Client: The target is the A2 protein from Jesfedecavirus: MSTQDKKAKVWSEENTALVVAAYKEKLEAEGAAAAADNDFLTSLAKKIGAPSDKSVRGKLAILGVYVKPEVTASLPKGNQLRKEHYLRALSNCLGLDEEVLDSFKNSKVDSLDAVTKAFGVTDVMGSAAKGYTISKVELVQRFMAYHGVDFDDLGEALSEQVA

The starting binder is an 81-residue minibinder: SLAAAEGMQDLLQQTIVLIVILRSFLEEEIAKAPGTADGRYYMMMHAALGVHRKKLMAILKVVDKEVVRERREWRRRGGPQ

Predicted starting complex, target first:
């Protein structure tokens, strides 16, 4: 039995259905934040022999059932947001120096607001003030979900490699 | 309108830059996990973002032309640009 056949057994129709059902049950019972919890998704991965919570989260996103958790807002309102708040929030979120985001300095505040929302940042001051950080793989998953980027255009061969 | 076309252009440019950054993150993760199921998953995301980037580049090309057209029309009506 090839390595690809063993991977296909991990994401068999039966195992996929089990993961989707457990995820939806958790989502309905406790909400998106609880259902997206790393420990919970790791427990699902272990049940079917998948390598990690990242594998489960990615599969749920590909299937279109993943609901991104809302980023918790923690700062009071009162002041108009400026470009520097957005740039700091993005650099904190992406784990990059602000110099890497130099091209964003010329963007409008409305555009910066839109791109930060793609990563699930709903409170820019909170992200900037607290050093809020999300894993690099989760950032990619959030971006892909927000923009509707999926694997449909990559063809059937890639889908076999994932399962 | 000119403002709408310029706004779309700016958003597309920034979104494309973000795709380049996210693909770089995936390249790092692929290098850490070569030949694994996770590594193959990251390769799929990298490729999907590549396809999406190409789609956005094509849209940006159309939007770039629309911005040129709107600026020419605005100048024809006596605007300062």
């Amino acid at each position: 039995m090839s390595t690809q056949d063993k991977k296909a057994k991990v994401w068999s129709e039966e195992n996929t259905a089990l993961v989707v059902a457990a995820y939806k049950e958790k989502l309905e019972a406790e909400g998106a934040a609880a259902a997206a919890d790393n420990d919970f998704l790791t427990s699902l991965a272990k049940k079917i022999g998948a390598p990690s919570d990242k594998s489960v989260r990615g599969k749920l996103a590909i299937l279109g059932v993943y609901v991104k958790p809302e980023v918790t807002a923690s700062l009071p309102k009162g002041n108009q947001l400026r470009k520097e708040h957005y740039l700091r929030a993005l650099s904190n979120c992406l784990g990059l120096d602000e110099e890497v985001l130099d091209s964003f300095k010329n963007s409008k505040v409305d555009s910066l607001d839109a791109v930060t929302k793609a990563f699930g940042v709903t409170d820019v001051m909170g992200s900037a003030a607290k050093g809020y950080t999300i894993s690099k793989v989760e950032l990619v998953q959030r971006f892909m979900a927000y923009h509707g980027v999926d694997f449909d255009d990559l063809g059937e061969a890639l889908s076999e490699q994932v399962a | 309108s000119l403002a709408a076309a310029e706004g779309m252009q700016d958003l597309l440019q920034q979104t494309i830059v973000l795709i380049v950054i996210l693909r770089s993150f995936l390249e790092e993760e692929i290098a850490k996990a070569p030949g694994t199921a996770d590594g193959r998953y990251y390769m799929m995301m990298h490729a999907a973002l590549g396809v999406h980037r190409k789609k956005l580049m094509a849209i940006l090309k159309v939007v770039d032309k629309e911005v040129v057209r709107e600026r020419r029309e605005w100048r024809r009506r006596g605007g300062p640009q």

How does it sit?

Consultant: Two binder helices lie against a largely helical, hydrophobic surface. On the first, Leu18, Leu22 and their neighbors cover the target's Phe104, Val115, Phe119, Val140 and Phe143. The second meets the target's Met144, Val149, Phe151 and Leu154. All structures and binding outcomes here are computed predictions, not measurements. Each trial makes swaps in the template, meaning the best binder so far.

Client: What happens with alanine 48 to lysine?

Consultant: It is predicted to bind much more weakly. Ala48 lies against the target's Phe151 and Leu154. A long, charged side chain may be awkward there in this template, but the variant has no reliable placement to show why.

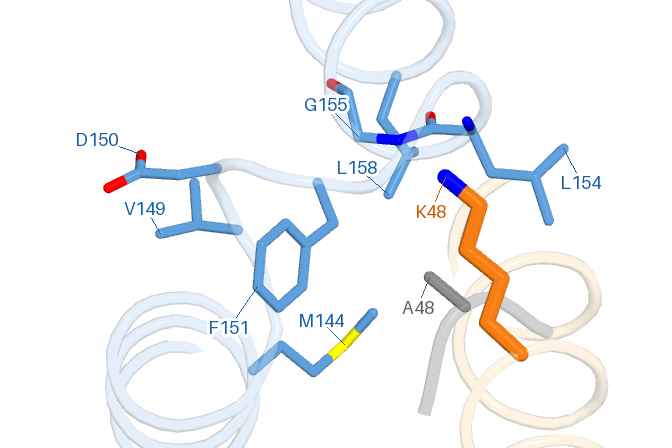
Alanine 48 to lysine near target Phe151 and Leu154, with the old side chain gray, the new one orange and target residues blue. These views use one predicted model apiece and draw its polar contacts as dashes; the discussion ignores those that don't recur across predictions.

Client: And glutamate 28 to aspartate, arginine 40 to asparagine and valine 51 to threonine?

Consultant: The calculation strongly disfavors them, leaving the binding arrangement uncertain. Glu28 forms a salt bridge with target Lys136, which the shorter aspartate might struggle to reach. Val51 touches target Asp153, while Arg40 has no consistent partner.

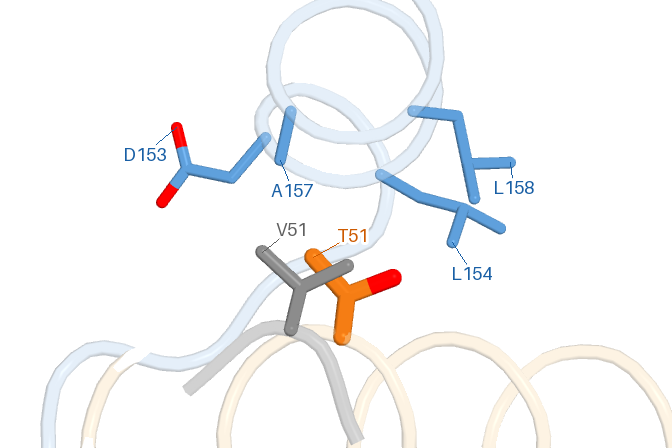
Valine 51 to threonine near target Asp153 and Leu154.

Client: Next is leucine 26 to glycine, arginine 40 to methionine and alanine 48 to leucine.

Consultant: That is expected to be a far weaker binder, with no dependable pose. Glycine removes the side chain resting on target Val140 and tends to loosen helices. Leucine adds bulk beside target Phe151, though no single swap can be blamed.

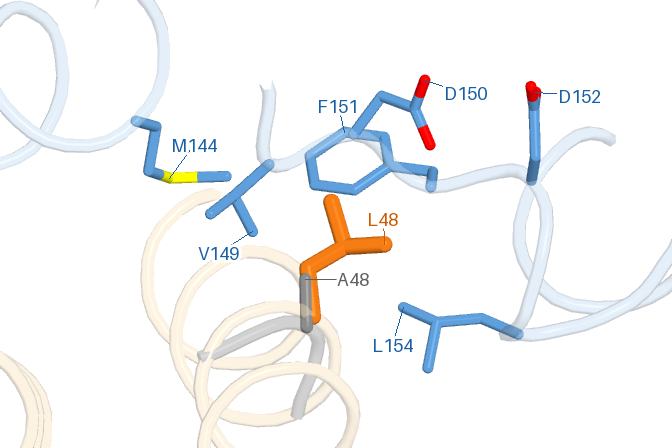
Alanine 48 to leucine, overlaid on the template's pose near target Phe151 and Leu154.

Client: What about threonine 15 to tyrosine, leucine 18 to tryptophan and tyrosine 41 to glutamine?

Consultant: Predicted binding is much weaker, and the docking is unresolved. Thr15 meets target Phe143, and Leu18 nestles among target Phe104, Val115 and Phe119, so large rings may crowd both spots. Glutamine also gives up the Tyr41 ring, which leans on target Phe151 while its hydroxyl can bond to target Gln141.

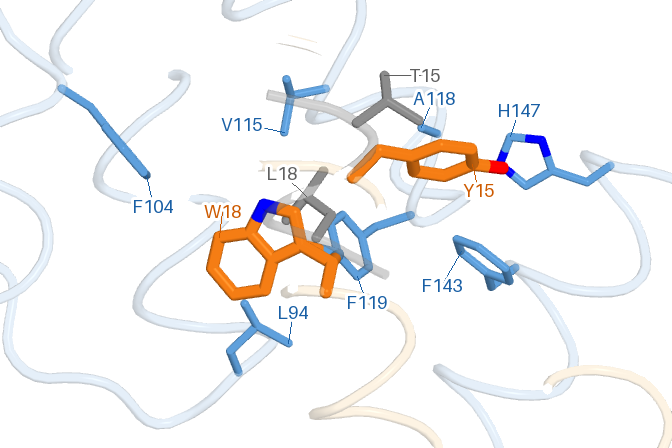
Leucine 18 to tryptophan and threonine 15 to tyrosine near target Phe104, Phe119 and Phe143.

Client: Suppose we take leucine 22 to tryptophan, leucine 26 to methionine and leucine 49 to isoleucine?

Consultant: This trial is heavily disfavored by the calculation and yields no trustworthy complex. Leu22 fits against target Phe119, Val140 and Phe143, Leu26 against Val140, and Leu49 against Phe143 and Met144. The replacements are all hydrophobic, which suggests that shape matters too.

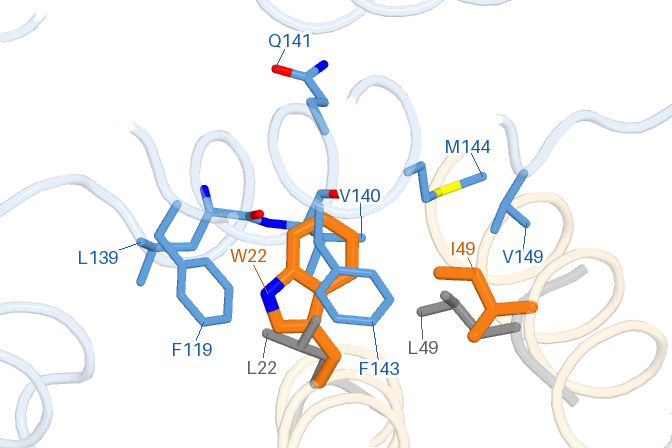
Leucine 22 to tryptophan and leucine 49 to isoleucine, overlaid on the template's pose near target Val140, Phe143 and Met144.

Client: How do aspartate 10 to asparagine, leucine 18 to alanine and methionine 44 to phenylalanine fare?

Consultant: The variant is expected to be a weaker binder. Asn10 loses the hydrogen bonds Asp10 makes to target Ser107, Ser111 and the Lys108 backbone. Ala18 keeps only target Phe119, and the binder's Gln14 and Val17 slip off target Phe104. Phe44 adds target Leu154 to its Phe151 contact, but gains like this apparently cannot offset the losses.

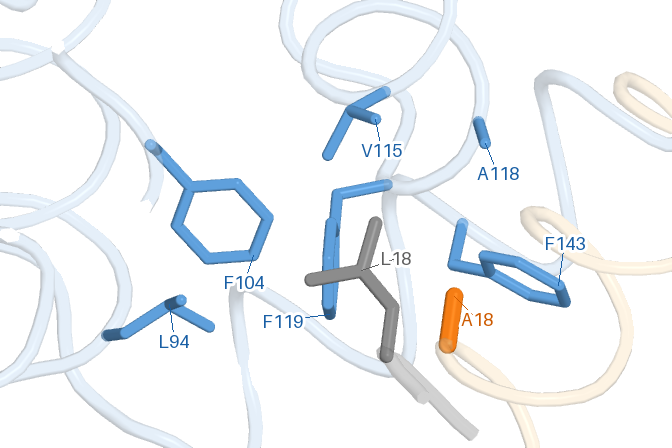
Leucine 18 to alanine near target Phe104, Val115 and Phe119.

Client: Then glutamine 14 to arginine, isoleucine 21 to valine and alanine 37 to arginine?

Consultant: Together they are predicted to bind far more weakly, without a convincing fit. Gln14 touches target Phe104 and hydrogen-bonds to target Ser107, and a bulky charge may suit that partly nonpolar spot poorly. Valine shortens the side chain reaching target Leu96. Ala37 has no lasting contact.

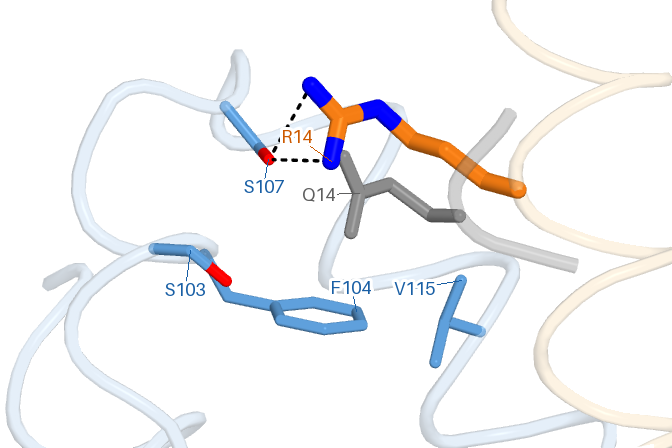
Glutamine 14 to arginine near target Phe104 and Ser107.

Client: What of alanine 37 to valine, alanine 47 to leucine and alanine 48 to lysine?

Consultant: The calculation disfavors this set by a wide margin, again with no reliable placement. Ala47 only grazes target Leu154. Lys48 alone already fares badly in this template, so the other swaps evidently fail to rescue it.

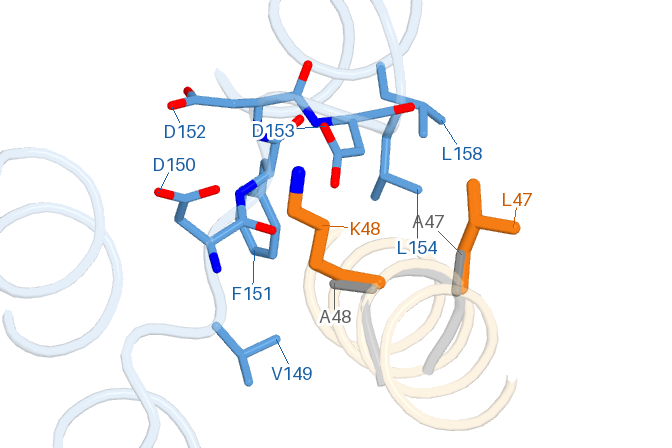
Alanine 48 to lysine and alanine 47 to leucine, overlaid on the template's pose near target Phe151 and Leu154.

Client: And histidine 52 to isoleucine?

Consultant: A much weaker binder is expected, and its pose is uncertain. His52 rests on target Val149. Isoleucine might seem a natural partner for valine, but perhaps this spot needs a flat ring or a polar group.

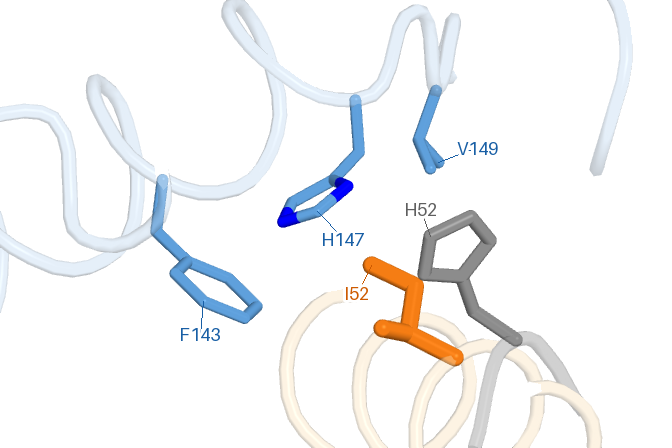
Histidine 52 to isoleucine near target His147 and Val149.

Client: Now glutamine 14 to methionine, alanine 48 to lysine and valine 68 to proline?

Consultant: This variant is predicted to bind more tightly, and it becomes the template. Met14 gives up the hydrogen bond to target Ser107 but still touches it and Phe104, while extending to target Ser111, Leu112 and Val115. A flexible, nonpolar chain plausibly fills that recess better. Lys48 lies along target Val149 and Leu154, and position 68 stays off the interface. Meanwhile, binder Met44 and Met45 lose target Phe151, and binder Val51 loses target Asp153.

Since Lys48 alone is disfavored, its effect seems to depend on its companions. Met14 is the likeliest helper, though this trial cannot separate it from Pro68.

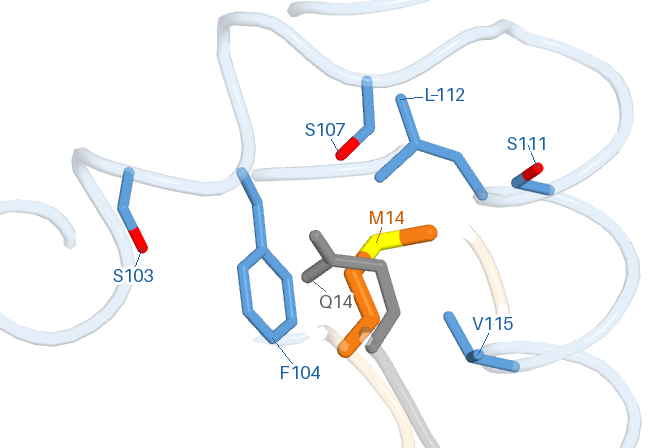
Glutamine 14 to methionine near target Phe104, Ser111, Leu112 and Val115.

Client: What does leucine 18 to tyrosine do?

Consultant: It is predicted to bind much more weakly, with no credible docking. Tyrosine brings a rigid ring and a hydroxyl among target Phe104, Val115 and Phe119. Alongside the tryptophan and alanine trials, this suggests a pocket sized for leucine.

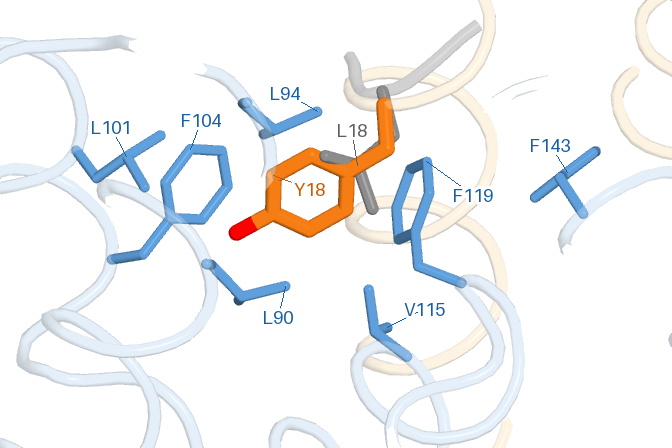
Leucine 18 to tyrosine near target Phe104, Val115 and Phe119.

Client: How about glutamate 6 to aspartate, leucine 22 to methionine and leucine 26 to proline?

Consultant: They are strongly disfavored by the calculation, and the complex is unresolved. Proline may disrupt the helix where it meets target Val140, while methionine reshapes the contact with target Phe119 and Phe143. Glu6 merely brushes target Lys108.

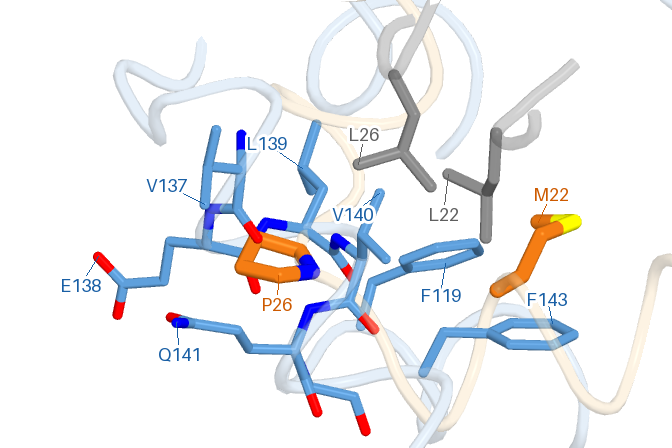
Leucine 22 to methionine and leucine 26 to proline, overlaid on the template's pose near target Phe119, Val140 and Phe143.

Client: And histidine 52 to tyrosine?

Consultant: This is expected to be a stronger binder, so Tyr52 joins the template. It keeps target Val149 and also lies against target His147, hydrogen-bonding to it. Binder Lys48 picks up target Asp150 as well. A longer ring with a polar tip seems to bridge this site in a way isoleucine cannot.

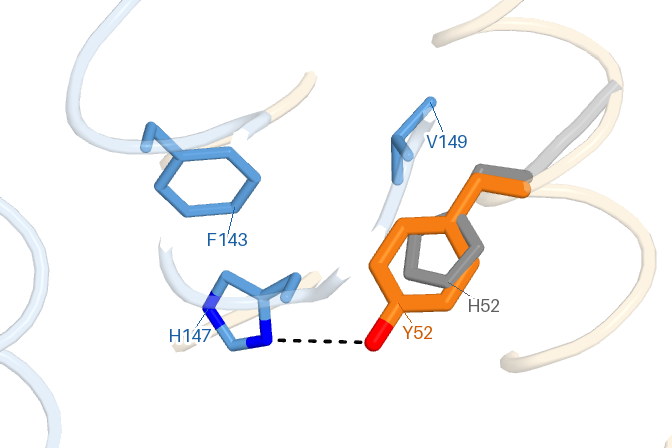
Histidine 52 to tyrosine near target His147 and Val149.

Client: What happens with leucine 49 to tyrosine?

Consultant: Far weaker binding is predicted, with no firm placement. Leu49 tucks against target Phe143 and Met144, where there is probably little room for a ring and no good partner for a hydroxyl.

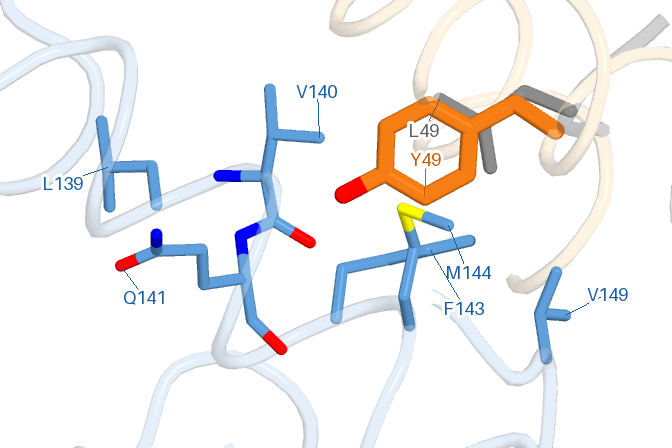
Leucine 49 to tyrosine, overlaid on the template's pose near target Phe143 and Met144.

Client: Next, isoleucine 16 to leucine, tyrosine 42 to leucine and lysine 61 to alanine?

Consultant: Predicted binding is about unchanged, and the template stays as it is. Leu42 touches target Val137 just as Tyr42 does, although binder Glu29 loses that contact. Positions 16 and 61 remain disengaged, which may explain their tolerance.

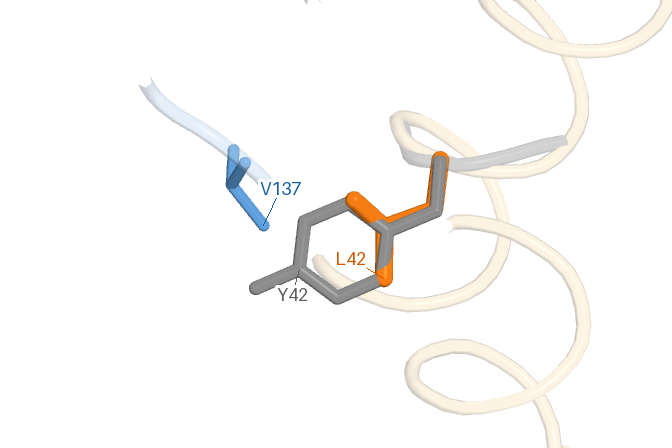
Tyrosine 42 to leucine beside target Val137, with the old binder overlaid on the new pose.

Client: And methionine 14 to glutamine, glutamate 28 to arginine and tyrosine 41 to phenylalanine?

Consultant: The result is expected to be a much weaker binder, lacking a dependable pose. Glutamine likely surrenders methionine's reach to target Leu112 and Val115. Arginine puts a like charge opposite target Lys136, and phenylalanine lacks the hydroxyl that bonds to target Gln141. Any of these could contribute.

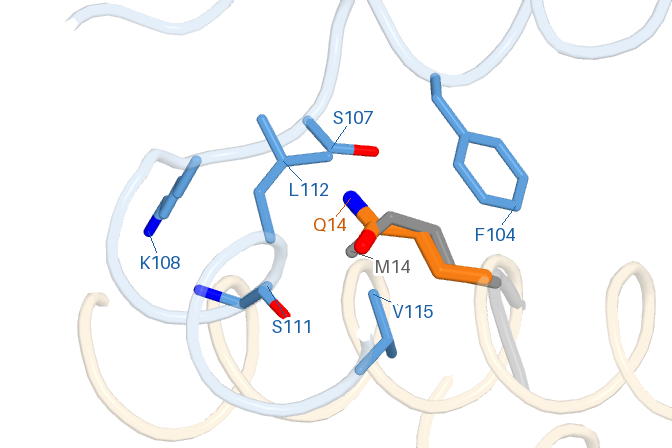
Methionine 14 to glutamine, overlaid on the template's pose near target Phe104, Leu112 and Val115.

Client: Which design comes out best overall?

Consultant: The one carrying Met14, Lys48, Tyr52 and Pro68: SLAAAEGMQDLLQMTIVLIVILRSFLEEEIAKAPGTADGRYYMMMHAKLGVYRKKLMAILKVVDKEVPRERREWRRRGGPQ

It is predicted to bind far more tightly than the start, with a confidently modeled interface. In this complex, binder Met44 and Met45 touch target Phe151 again, and Lys48 meets target Met144 and hydrogen-bonds to the backbone of target Asp150.

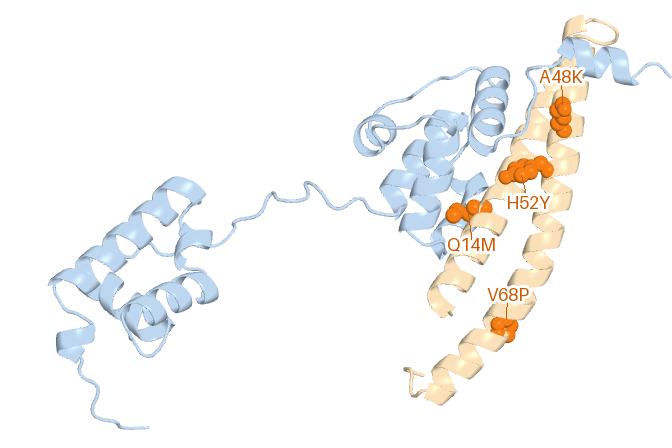
The whole final complex, with the target pale blue, the binder pale orange and side chains that differ from the start as orange spheres.

Client: So what does this target want from a binder?

Consultant: The predictions favor a closely fitted aliphatic core, with binder Leu18, Leu22, Leu26 and Leu49 against the target's Phe104, Phe119, Val140, Phe143 and Met144. At one end, the favored design has a flexible, nonpolar side chain at 14 reaching target Leu112 and Val115. At the other, it has tyrosine at 52 bonding to target His147. Lysine at 48 is favored only alongside Met14 and Pro68.

The polar contacts look worth keeping, though none is tested alone: binder Asp10 with target Ser107 and Ser111, binder Glu28 with target Lys136, and binder Tyr41 with target Gln141. The predictions argue against tyrosine at 18 or 49 and isoleucine at 52. Less directly, they argue against shrinking Leu18, putting tryptophan in the core, or placing glycine or proline at 26.